The binder covered a surface of an HPr-family phosphotransferase system protein from Eubacteriales where two helical stretches, an adjoining loop and the C-terminal tail lay together. The binder was a nanobody, numbered here sequentially along its chain. All structures and binding effects described are computed predictions, not experimental findings.

Target sequence: MISKEITIKNESGLESKVAARLIQKVSGFESNIWIQKNDRRANAKSLLGILSLSISRGEKVLLIADGPDEQLAISELEKFVERGMTDQQK

Starting nanobody: EVQLVESGGGVVQPGGSLRLSCAASGFTSGPLLMYWYRQAAGIERELIASIFEDGETEYVDSVKGRFTISRDNSENTMYLQMNSLRAEDTGLYYCAALYIIDSNTQRTRRYWGQGTLVTVSS

Here is the predicted structure of the unmutated complex.
Amino acid sequence: MISKEITIKNESGLESKVAARLIQKVSGFESNIWIQKNDRRANAKSLLGILSLSISRGEKVLLIADGPDEQLAISELEKFVERGMTDQQK
Amino acid sequence: EVQLVESGGGVVQPGGSLRLSCAASGFTSGPLLMYWYRQAAGIERELIASIFEDGETEYVDSVKGRFTISRDNSENTMYLQMNSLRAEDTGLYYCAALYIIDSNTQRTRRYWGQGTLVTVSS
Repeated sequence: MISKEITIKNESGLESKVAARLIQKVSGFESNIWIQKNDRRANAKSLLGILSLSISRGEKVLLIADGPDEQLAISELEKFVERGMTDQQK
Repeated sequence: EVQLVESGGGVVQPGGSLRLSCAASGFTSGPLLMYWYRQAAGIERELIASIFEDGETEYVDSVKGRFTISRDNSENTMYLQMNSLRAEDTGLYYCAALYIIDSNTQRTRRYWGQGTLVTVSS
């Protein structure tokens, strides 16, 4: 199990469409993945869970991955977040 | 059981057009997000276009301006209109869809189609 702190740069934070893109990306990994804000943790495949964290632009969150591809998952998710979680930043 | 069925692939000359379809069935609600991927020989699947339930679309740069994704929510069918086709567009085209599978937690699952072959050759 590994984790990495990231900063959410999206203007709207993790609103529903951004969260759906994140879930789609997460679904490509075998590892279990969570997002944690302060002391609240959500499963990264749960739309309701992510939205309940109320993550805004500029907030720091902890990405947590546990599984056979956890290193790849964290690395790829960090890149995805840095690109603003849209295909416009490919 | 969720089922995605692609159709519309075929052989076309460079500069030609094809329209792919993906019919989704097996769930009472429509998918949250639908996508097209493509896979050329020896390369990993590449996301090329996506469309949200409300019709908002996203494309990768290599297909922008040439490909148009659309969906008919009443039929749970997604389309990919491919214009100005090039040899490098040759490959298997897969549809995928993200569904909410548990209304209480809104947990999600991604489903894949079987693929439809597009060959662009002179």

At the start, CDR2 faced target K17 and R21, CDR1 lay against target A20 and Q24, and CDR3 ran along target K45 to L48. Each design was compared with its parent, the best design up to that point.

E58Y with L98I and Q106K appeared to impair predicted binding. In the parent, E58 formed a salt bridge with target R21, L98 rested on target I23, and Q106 lay against target L48. Losing the salt bridge may have mattered, but the model gave no reliable pose to check.

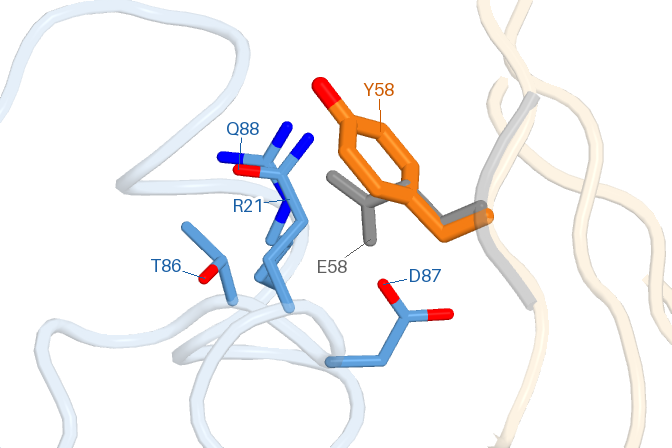
E58Y overlaid on the parent's pose, with the old side chain gray, the new one orange, and target R21, D87 and Q88 blue. Only one of the repeated predictions is pictured each time, with dashes for its possible hydrogen bonds; the discussion ignores those that don't recur across predictions.

The modelled interface for E56D, R109K and R110K was likely worse than the parent's. E56 had paired with target K17 and R110 had touched target S27, while R109 had no steady partner. Every charge was conserved, which pointed to side-chain length or shape, though the new contacts were uncertain.

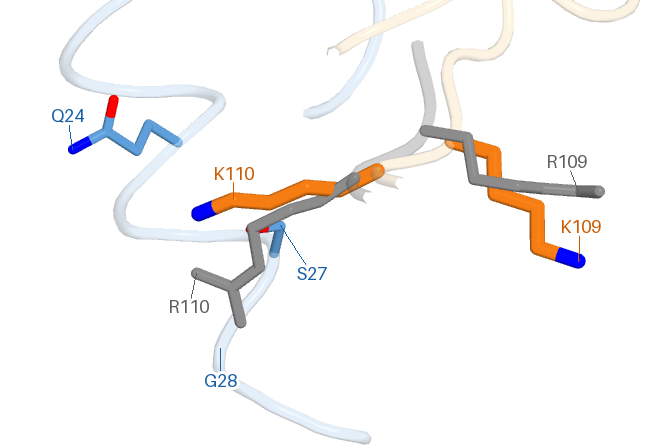
R110K and R109K, with target Q24, S27 and G28.

After E56Y and Y59N, the binder showed a predicted loss in affinity. Tyrosine could not keep E56's salt bridge to target K17, a plausible cost. Y59 had made no lasting contact, but its replacement could not be cleared of blame.

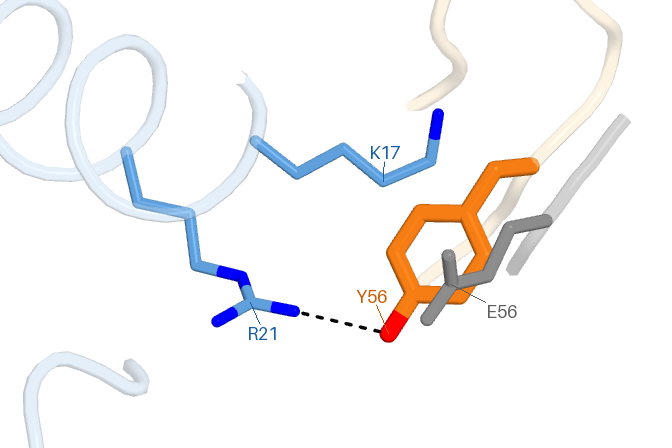
E56Y beside target K17 and R21.

Y35H with T105L was expected to weaken the complex. Y35 had leaned on target Q24, and the T105 backbone had hydrogen-bonded to target S46. Leucine could in principle keep that bond, and without a dependable pose the cause stayed open.

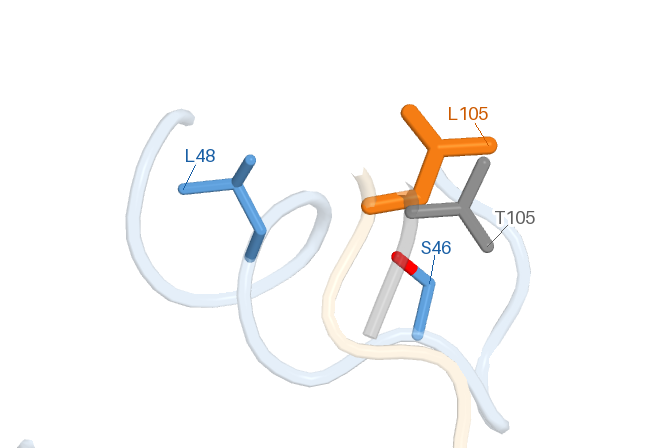
T105L near target S46 and L48.

L32T with Y59F appeared to hinder binding in the model. Threonine, shorter and more polar than leucine, may have covered the methyl group of target A20 less well. Position 59 had no stable contact to lose.

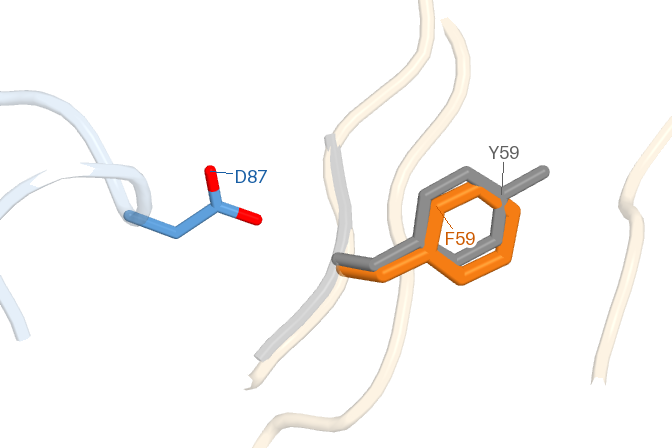
Y59F overlaid on the parent's pose, with target D87.

For Y35N with Y59H, the computed interface was likely poorer than the parent's. Asparagine removed the ring that had lain against target Q24, but the binder could not be placed reliably, and the two effects could not be separated.

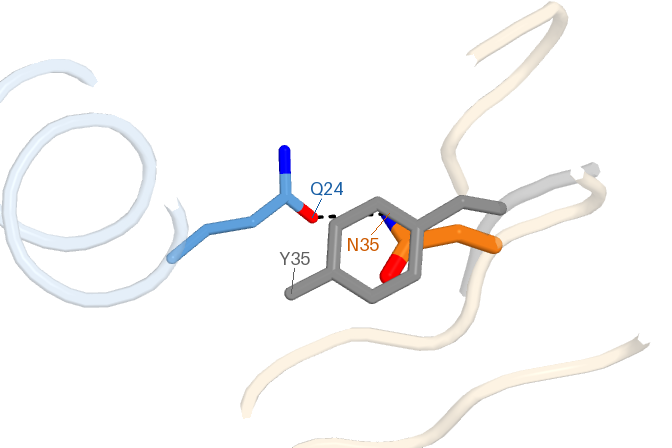
Y35N beside target Q24.

After Y59K and T108W, predicted affinity fell. T108 had sat against target I23 while hydrogen-bonding to the backbone of target K45. Tryptophan was perhaps too bulky for a spot where the two main chains came so close.

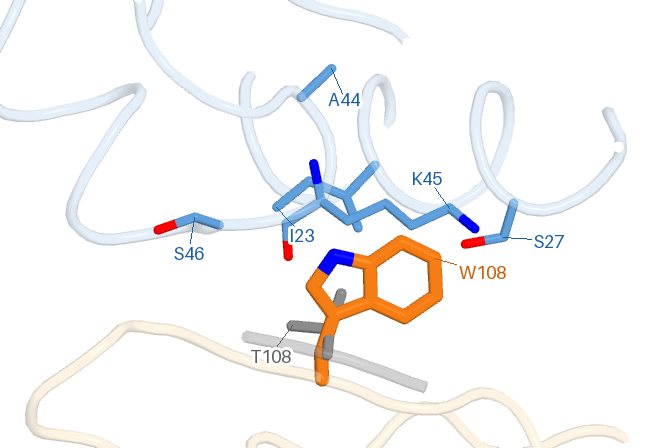
T108W overlaid on the parent's pose, among target I23, S27 and K45.

Q106N with R110H was expected to loosen the complex. Q106 had shared a main-chain hydrogen bond with target L47 and touched target L48, while R110 reached target S27. Both replacements were shorter and may have fallen short of those surfaces.

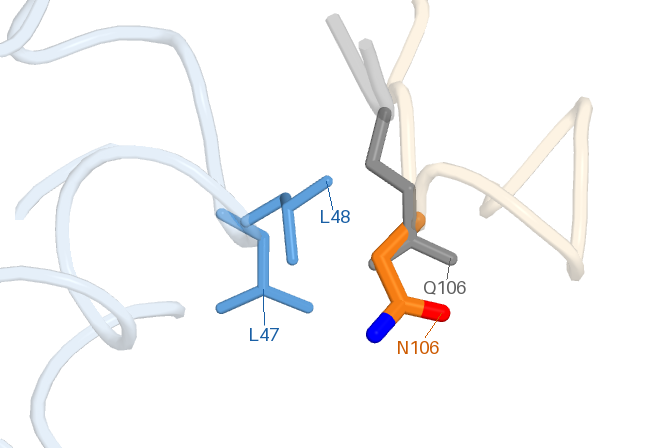
Q106N with target L47 and L48.

E58D with R107P appeared to reduce modelled binding. Aspartate had less reach toward target R21. R107 had only grazed target N43, K45 and S46, but proline could have distorted the backbone between its hydrogen-bonded neighbours. The starting nanobody remained the parent.

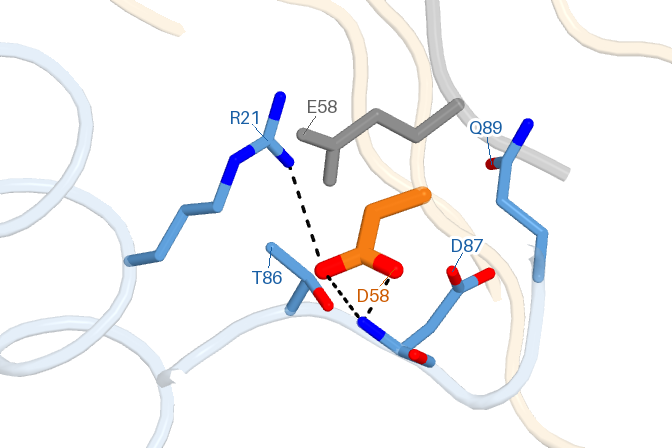
E58D near target R21, D87 and Q89.

The predicted interface for Y35N with T108V was likely far better than the parent's, and both substitutions were carried forward. V108 kept the contact with target I23 and the main-chain bond to target K45, giving up only the bond from threonine's hydroxyl. A methyl in that place plausibly suited the nonpolar isoleucine. N35 scarcely reached target Q24, but binder L33 now met that residue, and binder L47 and S50 engaged Q88 in the target's tail. Neither substitution was tested alone.

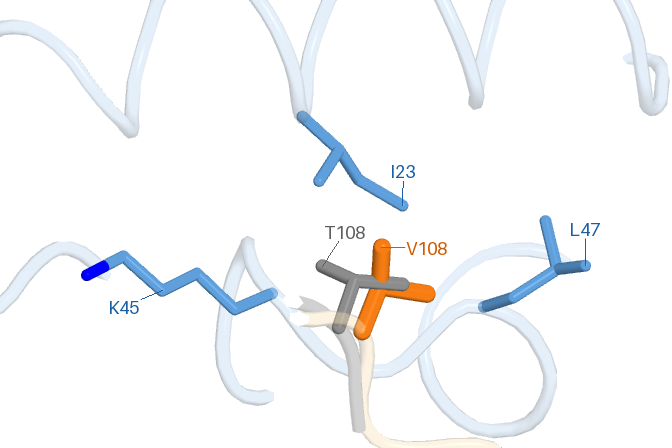
T108V with target I23, K45 and L47.

After F52N and E58R, the binder showed a large predicted loss in affinity. F52 had lain across target K17 and R21, while E58 paired with that arginine and contacted target Q88 and Q89. Removing the ring and setting a positive charge opposite another probably disrupted this patch.

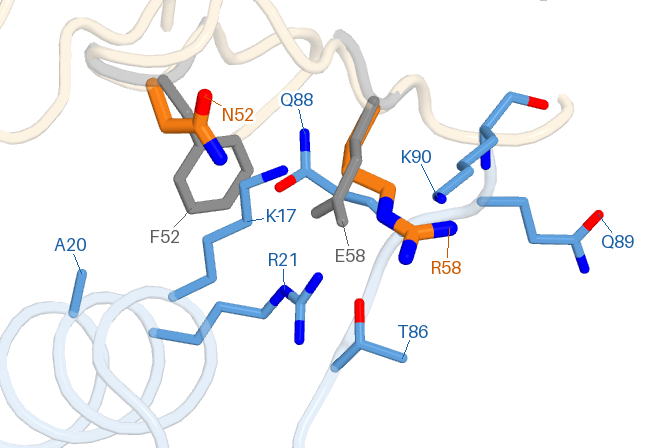
E58R and F52N overlaid on the parent's pose, with target K17, R21, Q88 and Q89.

T57V with R110L was expected to weaken the complex greatly. T57 had only brushed target K90, whereas R110 lay on target S27 and hydrogen-bonded to its backbone. Leucine's side chain could offer no such bond, a possible explanation that no trustworthy pose was available to support.

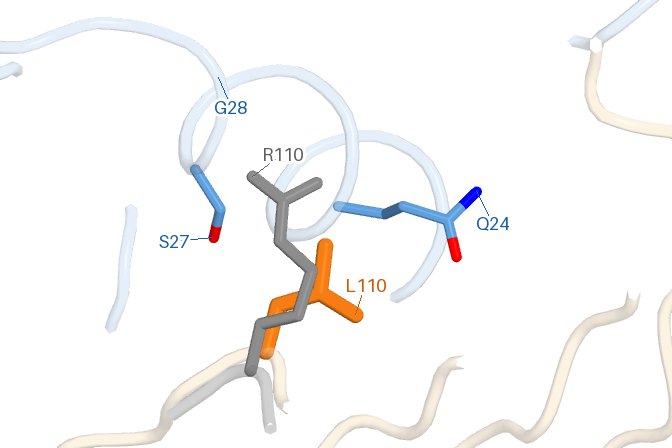
R110L near target Q24, S27 and G28.

E56D with R107I appeared to improve predicted binding, and this design became the parent. D56 kept the salt bridge to target K17 but lost one to target K90. R107 had held its positive charge close to target K45, and the neutral I107 settled on target S46 instead, plausibly relieving repulsion. Binder L33 also gained contact with target A20, and Q106 bonded to the backbone of target L48.

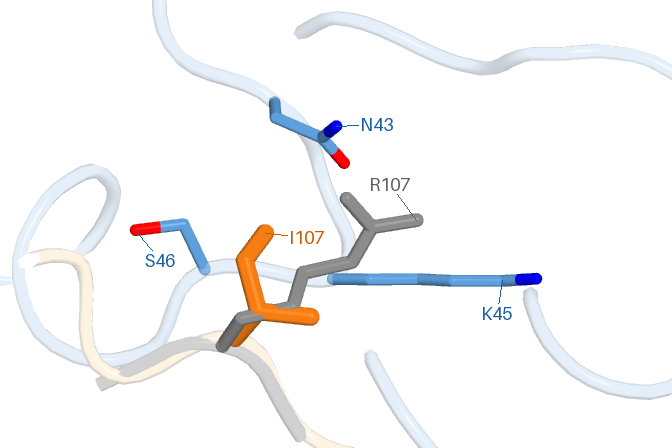
R107I beside target N43, K45 and S46.

For N35Y, I107L and R110Q, the computed interface was likely better than the parent's, and all three were kept. The restored Y35 rested against target Q24, replacing a hydrogen bond that N35 made in the parent, and binder L47 and S50 also engaged that glutamine. L107 lay against target K45 rather than S46. Q110 still touched target S27 but lost the bond to its backbone, and Q106's bond to target L48 also went. Better enclosure of target Q24 may have outweighed those losses.

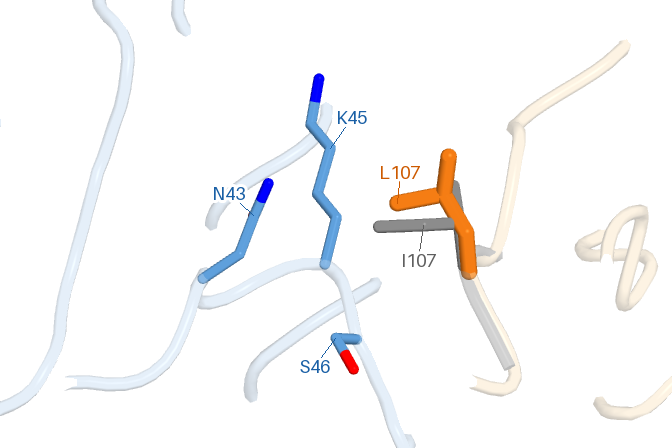
I107L beside target N43, K45 and S46.

After E58L and Q110T, predicted affinity dropped sharply. Leucine could not reproduce E58's salt bridge to target R21, next to the tail contacts, and threonine may have been too short to reach target S27. Both readings rested on the parent's structure, since the new pose was uncertain.

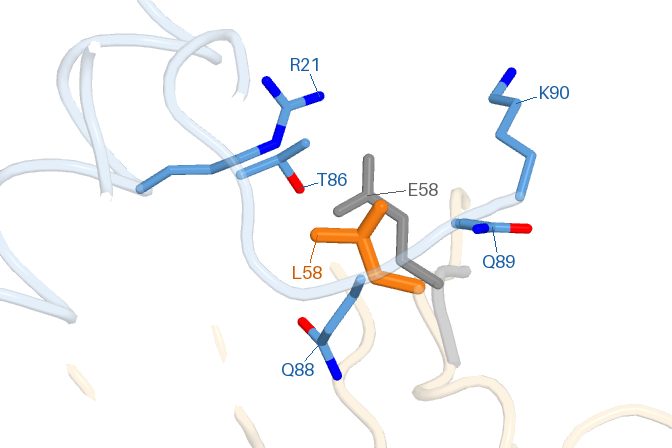
E58L overlaid on the parent's pose, with target R21, Q88 and Q89.

L32W with Y59M was expected to destabilize the complex severely. L32 had fitted against target A20 and L47, where tryptophan may have lacked room. Y59 had bonded to target Q89 main chain to main chain, so its contacts did not explain any need for tyrosine.

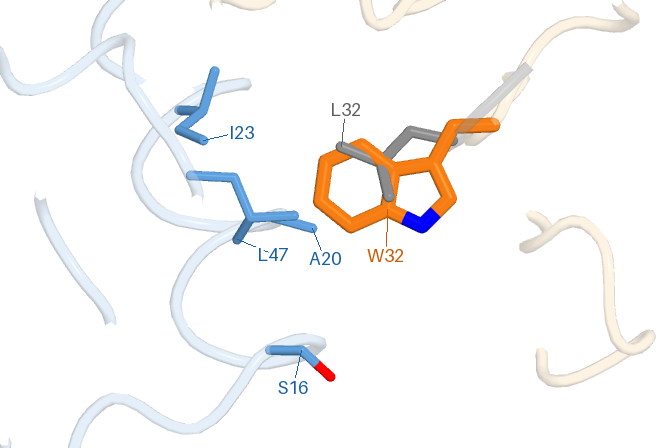
L32W among target A20, I23 and L47.

The best design overall came from the N35Y, I107L and R110Q step. It differed from the start by E56D, R107L, T108V and R110Q, had a confidently modelled interface, and was predicted to bind far better.

Final nanobody: EVQLVESGGGVVQPGGSLRLSCAASGFTSGPLLMYWYRQAAGIERELIASIFEDGDTEYVDSVKGRFTISRDNSENTMYLQMNSLRAEDTGLYYCAALYIIDSNTQLVRQYWGQGTLVTVSS

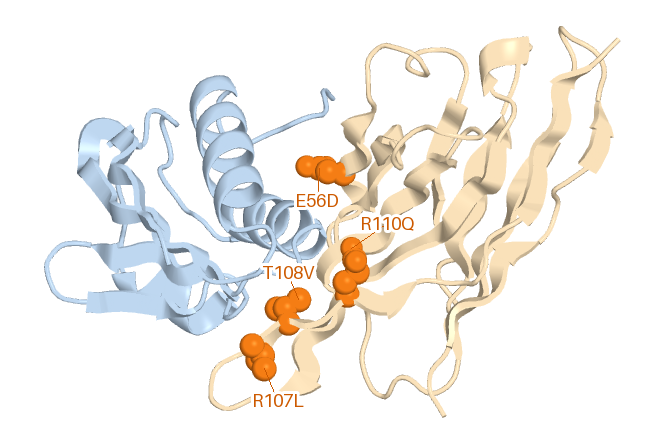
The final complex, with the target pale blue, the binder pale orange, and side chains that differ from the start as orange spheres.

The predictions favored a binder that met target K17 and R21 with acids at 54, 56 and 58 and an aromatic ring at 52. Aspartate served at 56 in the best design, while every design that replaced E58 fared worse. Binder L33, Y35, L47 and S50 surrounded target Q24, and binder L47, S50, E58, Y59, D61 and K64 held the target's tail. In CDR3, the predictions favored backbone bonding to target K45 through L48, leucine at 98 and a compact nonpolar residue at 108 against target I23, an uncharged aliphatic residue at 107 beside target K45, and glutamine or arginine at 110 on target S27. They disfavored designs with tryptophan at 32 or 108, proline at 107, or any tested replacement of Y59. Because substitutions always came in groups, each single-position preference remained an inference.